# Nanobody variants against ribosomal protein S6

The target was the 30S ribosomal protein S6 of Kallipyga: MNQYEMVVILRADVEEEDRKKVLNRLIDAIDETGKVLDLDEWGNRKLAYPIDFKKDGYYVVLTYEAEPETVQEVERRARILDNILRYLTVKKEA

The starting nanobody, numbered sequentially like the target, was: QVQLQESGGGLVQAGGSLRLSCAASGSVSGINGMGWYRQAPGKQREFVAISTSGSDYYAGSVKGRFTISRDNAKNTVYLQMNSLEPEDTAVYYCNVKIGNDHYWGQGTQVTVSA

Backbone model:
Amino acid sequence: MNQYEMVVILRADVEEEDRKKVLNRLIDAIDETGKVLDLDEWGNRKLAYPIDFKKDGYYVVLTYEAEPETVQEVERRARILDNILRYLTVKKEA
Amino acid sequence: QVQLQESGGGLVQAGGSLRLSCAASGSVSGINGMGWYRQAPGKQREFVAISTSGSDYYAGSVKGRFTISRDNAKNTVYLQMNSLEPEDTAVYYCNVKIGNDHYWGQGTQVTVSA
């Protein structure tokens, strides 16, 4: 298994309950064959440099262990969830 | 500047319950989240439960058995652990997030015997 860090940006205007559902879907995908190491909610934020597509978003960072096939499934779920604006997964170097 | 006082660990038989507590004191203005992680011998530390701005998240292995709660007036987080199994045996660590900084407790041992 490799370690990954996934930045997930959700719509800032969704209810907390809907945000919880989105994050739980990603956690569930990871937990099928991998393991969540950390979940870090940054909240509604602008970056130090502007992002022109949206004015703000709700930022969450997931750190997890998984096989590559699990990463693809996590990203597939992220791609089809309407409340996710953007995601990026980076493999962590050992 | 931040002190974490963990309590509630111990030895329990399978099927039993424990309640962990972690009180934060010192420079604790602006707590963003409070949570629990655990580390079994020879394994990586893993996420157990986190309580943030009104949302609680659980690792799949503990859903339905563990409940996180907070007393914001006391800056204290709790973990109610029910239906304990031997695989829950670990050192449990409290984590408190203030801004971008994470603060960790010393850990409390939880041992679940078969």
């Amino acid at each position: 298994m490799n370690q990954y860090e996934m930045v997930v940006i959700l719509r800032a205007d969704v209810e907390e309950e809907d945000r919880k559902k989105v994050l739980n879907r990603l956690i569930d995908a990871i937990d099928e064959t991998g393991k969540v190491l950390d979940l870090d909610e940054w909240g509604n934020r602008k970056l130090a440099y502007p992002i022109d597509f949206k004015k703000d978003g709700y930022y969450v960072v997931l750190t997890y262990e998984a096989e590559p096939e699990t990463v693809q499934e996590v990203e597939r779920r992220a791609r089809i969830l309407d409340n996710i604006l953007r995601y990026l997964t980076v493999k962590k170097e050992a | 500047q931040v002190q974490l006082q963990e309590s509630g660990g111990g030895l329990v038989q399978a099927g039993g319950s424990l309640r962990l507590s972690c009180a934060a004191s010192g420079s604790v203005s602006g707590i963003n989240g409070m949570g629990w992680y655990r580390q079994a011998p020879g394994k990586q530390r893993e996420f157990v439960a986190i309580s943030t701005s009104g949302s609680d998240y659980y690792a799949g292995s503990v859903k339905g058995r563990f409940t996180i709660s907070r007393d914001n007036a006391k800056n204290t987080v709790y973990l109610q652990m029910n239906s304990l199994e031997p695989e829950d045996t670990a050192v449990y660590y409290c984590n408190v997030k203030i801004g971008n900084d994470h603060y960790w407790g010393q850990g409390t041992q939880v041992t679940v015997s078969a």

All structures and outcomes described here are model predictions, untested by experiment.

## CDR2 and the target's helical face

The first candidate combined G54F and A59S in the binder's CDR2, where G54 had only grazed target E16 and A59 target D31. It was predicted to bind less tightly than the starting design, which remained the reference, the best design so far. No reliable complex emerged. A phenylalanine may have crowded the loop, but the two swaps could not be separated.

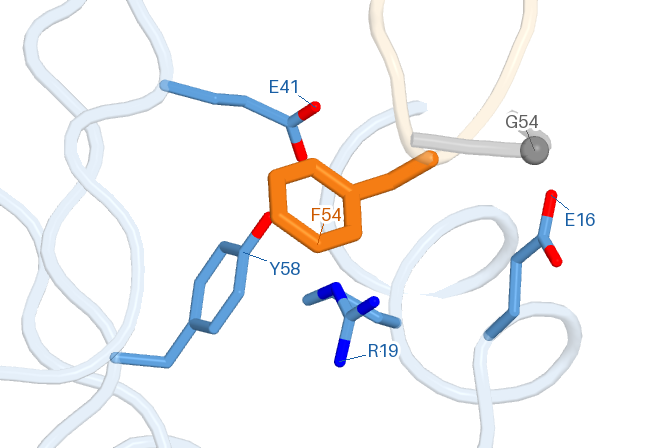
G54F near target E16, R19, E41 and Y58, with the old side chain gray, the new one orange and target residues blue. Throughout, dashed lines are the polar contacts of just the one model drawn; only those that persist from model to model count as bonds in the text.

Next came S53D and S55A. S53 had lain at the fringe of target E16, while S55 hydrogen-bonded to it. The pair was computed to be roughly neutral for binding and was not kept. D53 stayed marginal and A55 rested against target K20, suggesting that the serine's hydrogen bond was dispensable.

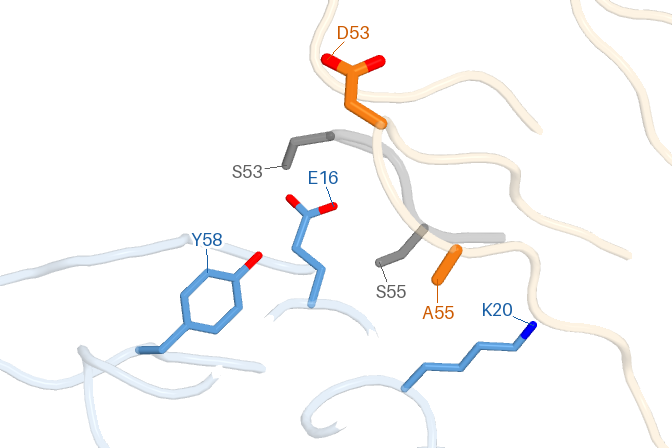
S55A and S53D with target E16, K20 and Y58.

Another candidate paired Y57M with K97Y in CDR3. Y57 had packed against target K20, L23, I27, L39 and E41, also hydrogen-bonding to E41. K97 had formed a salt bridge with target D40 and a hydrogen bond to the E41 backbone. Binding was predicted to be weaker than in the reference. The binder could not be placed with confidence, and losing either the aromatic ring or the positive charge might have been responsible.

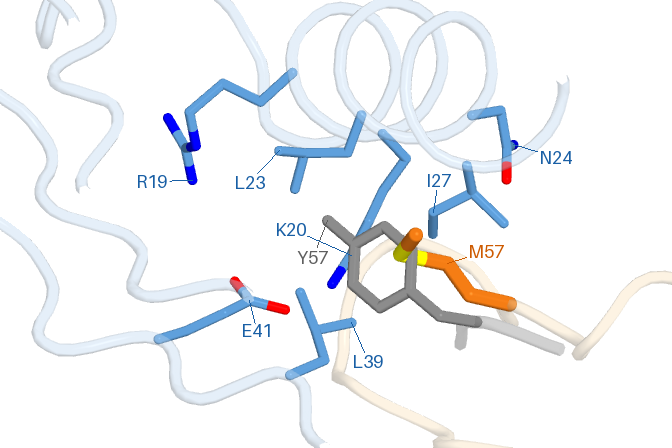
Y57M among target R19, K20, L23, N24, I27, L39 and E41.

G54A and S55V together replaced the glycine beside target E16 and the serine bonded to it. The model indicated a large loss in affinity and gave no dependable arrangement of the chains. Glycine permits backbone angles that alanine disfavors, and valine branches close to the backbone, so either swap could have strained the turn.

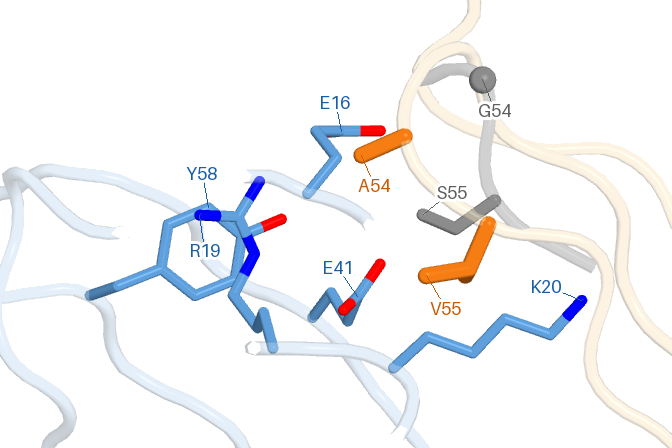
S55V and G54A, laid onto the earlier design's pose, with target E16, R19, K20, E41 and Y58.

## Contacts across CDR2 and CDR3

D56E in CDR2 was combined with N100Y in CDR3. D56 had hardly reached target K20, and N100 had no persistent partner. This variant was predicted to bind more tightly and became the reference. The longer E56 formed a salt bridge with K20, while Y100 lay against target W42 and hydrogen-bonded to target R45. Added reach and added aromatic surface were both plausible contributors, though their shares were unknown.

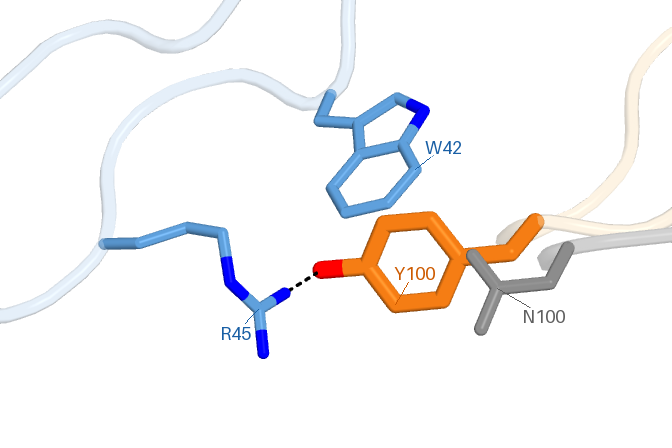
N100Y with target W42 and R45.

H102F replaced a CDR3 histidine that had hydrogen-bonded to target D40. The swap was computed to destabilize binding. F102 found no lasting contact, and binder K97 lost its links to D40 and the E41 backbone. A nonpolar ring cannot hydrogen-bond to a carboxylate, and it may also have unsettled the neighboring polar network.

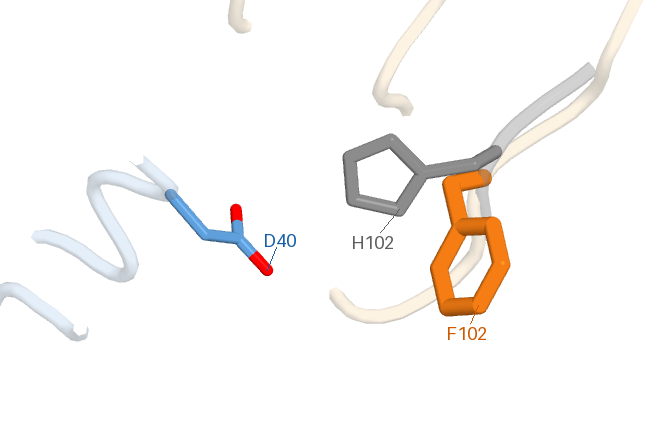
H102F beside target D40.

Y57N altered only the CDR2 tyrosine that lay across target K20, L23, I27 and L39 and bonded to E41. The variant was expected to bind far less strongly than the reference, and no credible complex was obtained. Asparagine is probably too short and polar to cover this largely hydrophobic patch between helix and strand.

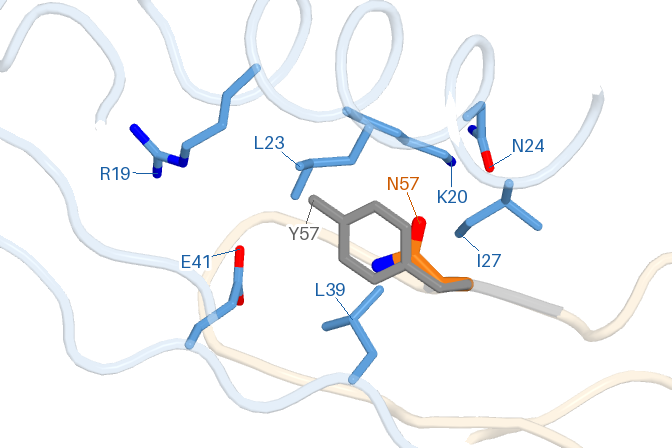
Y57N, laid onto the earlier design's pose, with target R19, K20, L23, N24, I27, L39 and E41.

S53K placed a positive charge where serine had just brushed target E16. Predicted affinity was essentially unchanged, and the reference stood. K53 made no steady contact despite the nearby acid. Like the earlier aspartate, it suggested that this side chain contributed little to the interface.

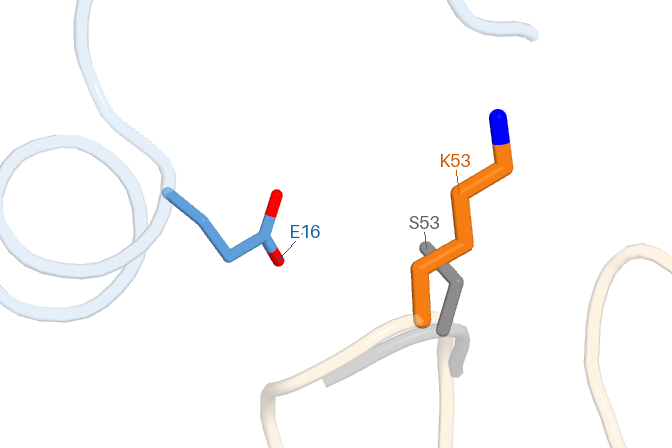
S53K near target E16.

Y100F removed the hydroxyl from the CDR3 ring that had packed against target W42 and bonded to R45. The variant was predicted to bind more tightly and was adopted as the reference. F100 packed against both residues, so the ring appeared to matter more than the hydroxyl. Binder K97 also moved its salt bridge from target D40 to D38 and released the E41 backbone, which complicated that reading.

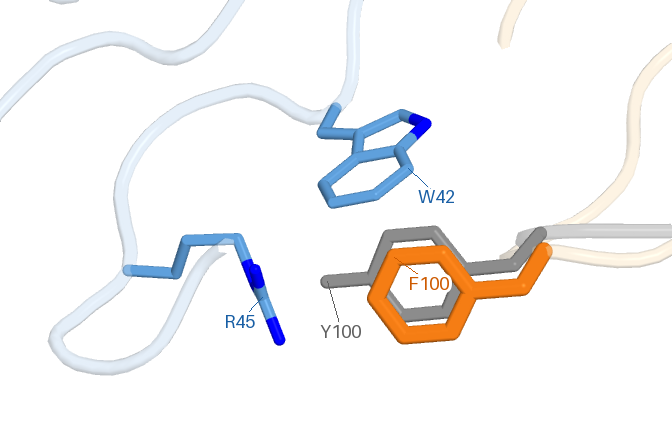
Y100F with target W42 and R45.

The next candidate carried S53G and F100I, changing the serine at the edge of target E16 and the ring on W42 and R45. The computed effect on binding was destabilizing. I100 held no stable contact, although binder T52 and the G53 backbone gained hydrogen bonds to target E41, as did the G54 and S55 backbones to E16. Losing the flat ring probably outweighed these additions, but neither swap was examined alone.

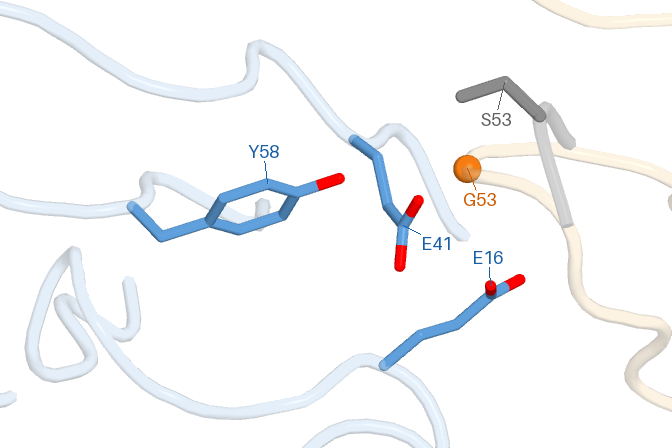
S53G with target E16, E41 and Y58.

## The CDR2 turn around target E16 and K20

S55H exchanged the serine hydrogen-bonded to target E16 for an imidazole. Modelled binding was weaker than in the reference. H55 leaned on target E16, E17 and K20, while binder T52 and S53 gained hydrogen bonds to target E41, and S53 to target Y58. These contacts did not explain the decline, though the larger residue may have forced an unfavorable adjustment of the loop.

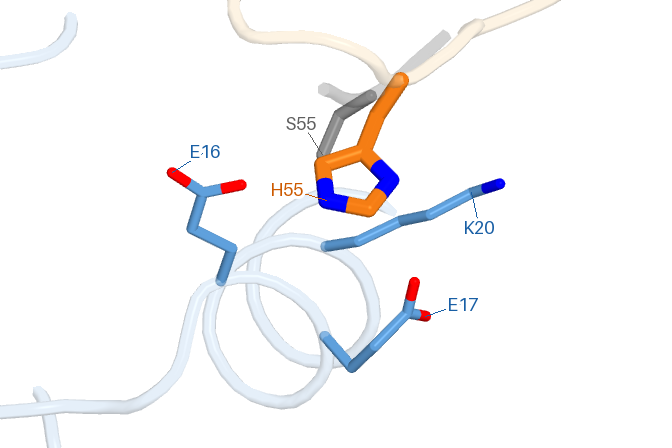
S55H with target E16, E17 and K20.

E56Y replaced the glutamate that had formed a salt bridge with target K20. The prediction was a large loss in affinity. Y56 scarcely met the lysine, and framework Q44 no longer packed against target L37. The position apparently needed a negative charge with enough length to reach K20, which tyrosine could not supply.

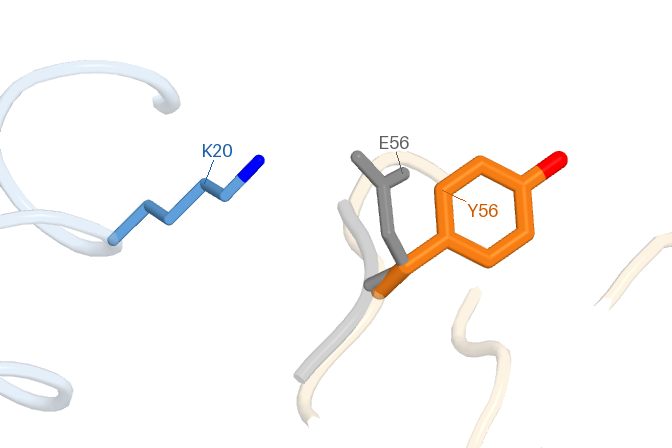
E56Y beside target K20.

G54Y and Y57R were introduced together, at the glycine bordering target E16 and the tyrosine spanning K20, L23, I27, L39 and E41. The variant was predicted to bind far less tightly, with no trustworthy placement on the target. Arginine would bring positive charge to a hydrophobic patch flanked by K20, although the bulk added at position 54 could also have contributed.

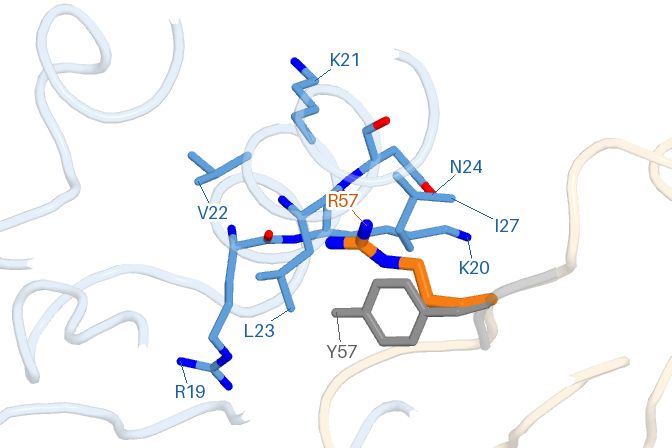
Y57R, laid onto the earlier design's pose, with target R19, K20, K21, V22, L23, N24 and I27.

S55R put a long, basic side chain in place of the serine bonded to target E16. It was computed to be strongly destabilizing for binding. R55 packed against target E16 and K20, formed a salt bridge with E41 and hydrogen-bonded to Y58, but approached the like-charged target R19. Binder I50 gained contact with target L39, whereas Q44 left target L37 and F47 lost its backbone hydrogen bond to target V36. Repulsion and bulk may have shifted the whole binder.

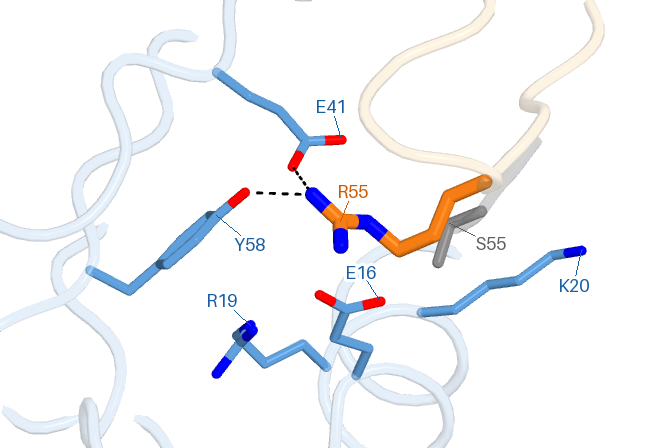
S55R among target E16, R19, K20, E41 and Y58.

## CDR3 and the target's strand edge

K97L changed the lysine that now formed a salt bridge with target D38 and rested on D40. Binding was expected to be much weaker than in the reference, and the model could not settle on a complex. Leucine, like the tyrosine tried earlier, offered no positive charge to these aspartates, which was the likely difficulty.

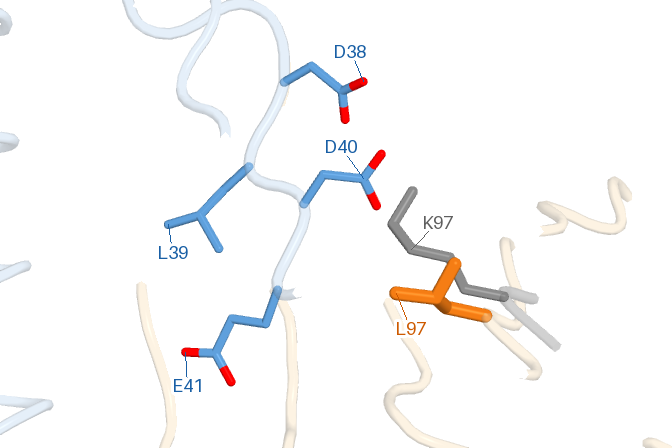
K97L with target D38, L39, D40 and E41.

D101A removed a CDR3 carboxylate that had no regular contact with the target. The model indicated a gain in affinity, and the variant became the reference. A101 likewise had no partner, and binder T52 regained its hydrogen bond to target E41. The contacts offered no clear explanation, but shedding negative charge may have eased the approach to an acidic strand.

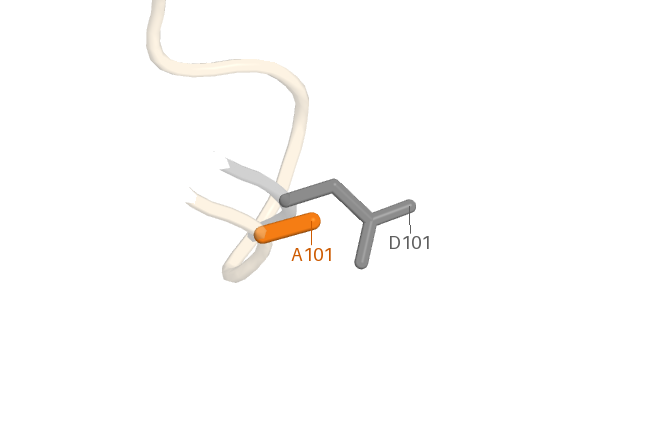
D101A, with no target residue close enough to be drawn.

F100W enlarged the ring that packed against target W42 and R45. This variant was predicted to bind far less tightly than the reference. W100 touched the same residues, so the contacts alone did not account for the result. The larger indole may have fitted the site poorly.

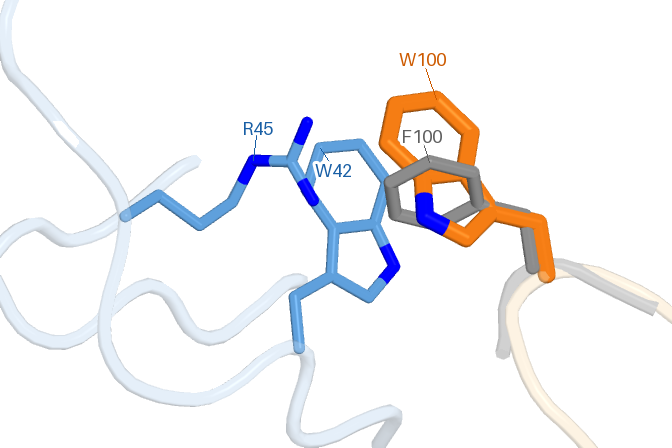
F100W with target W42 and R45.

## The interface as a whole

The best design carried D56E, N100F (by way of tyrosine) and D101A. Its complex was modelled with confidence, and it was predicted to bind far better than the starting nanobody.

Its sequence was: QVQLQESGGGLVQAGGSLRLSCAASGSVSGINGMGWYRQAPGKQREFVAISTSGSEYYAGSVKGRFTISRDNAKNTVYLQMNSLEPEDTAVYYCNVKIGFAHYWGQGTQVTVSA

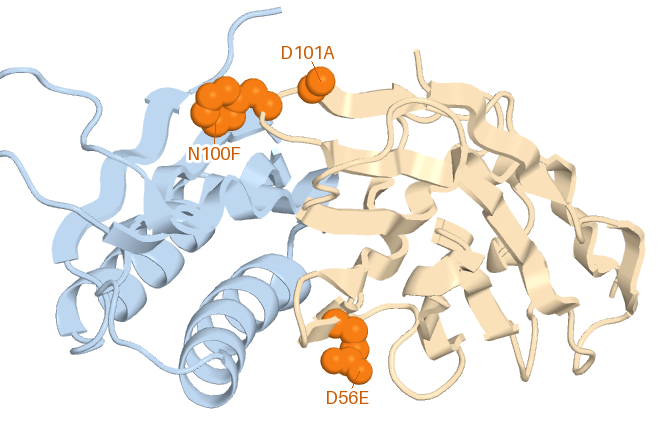
The final complex, with the target pale blue, the binder pale orange and side chains that differ from the start as orange spheres.

The binder's framework supplied a base that was never varied. Y37, Q44, E46 and F47 engaged target Q3 and the strand from K35 to D38, while G60 and K63 met target D31 and D28.

In CDR2, the predictions favored tyrosine at 57 over the target's L23, I27 and L39, with Y57 and T52 bonding to target E41, and glutamate at 56 to reach target K20. In CDR3, they favored lysine at 97 and a hydrogen-bonding histidine at 102 facing target D38 and D40, phenylalanine at 100 against target W42 and R45, and alanine over aspartate at 101.

Position 53 tolerated either charge. The predictions argued against large residues at 55, tryptophan at 100, and any loss of the Y57 ring or the charges at 56 and 97. Glycine remained the cautious choice at 54, since every candidate that replaced it fared worse, though always alongside another swap.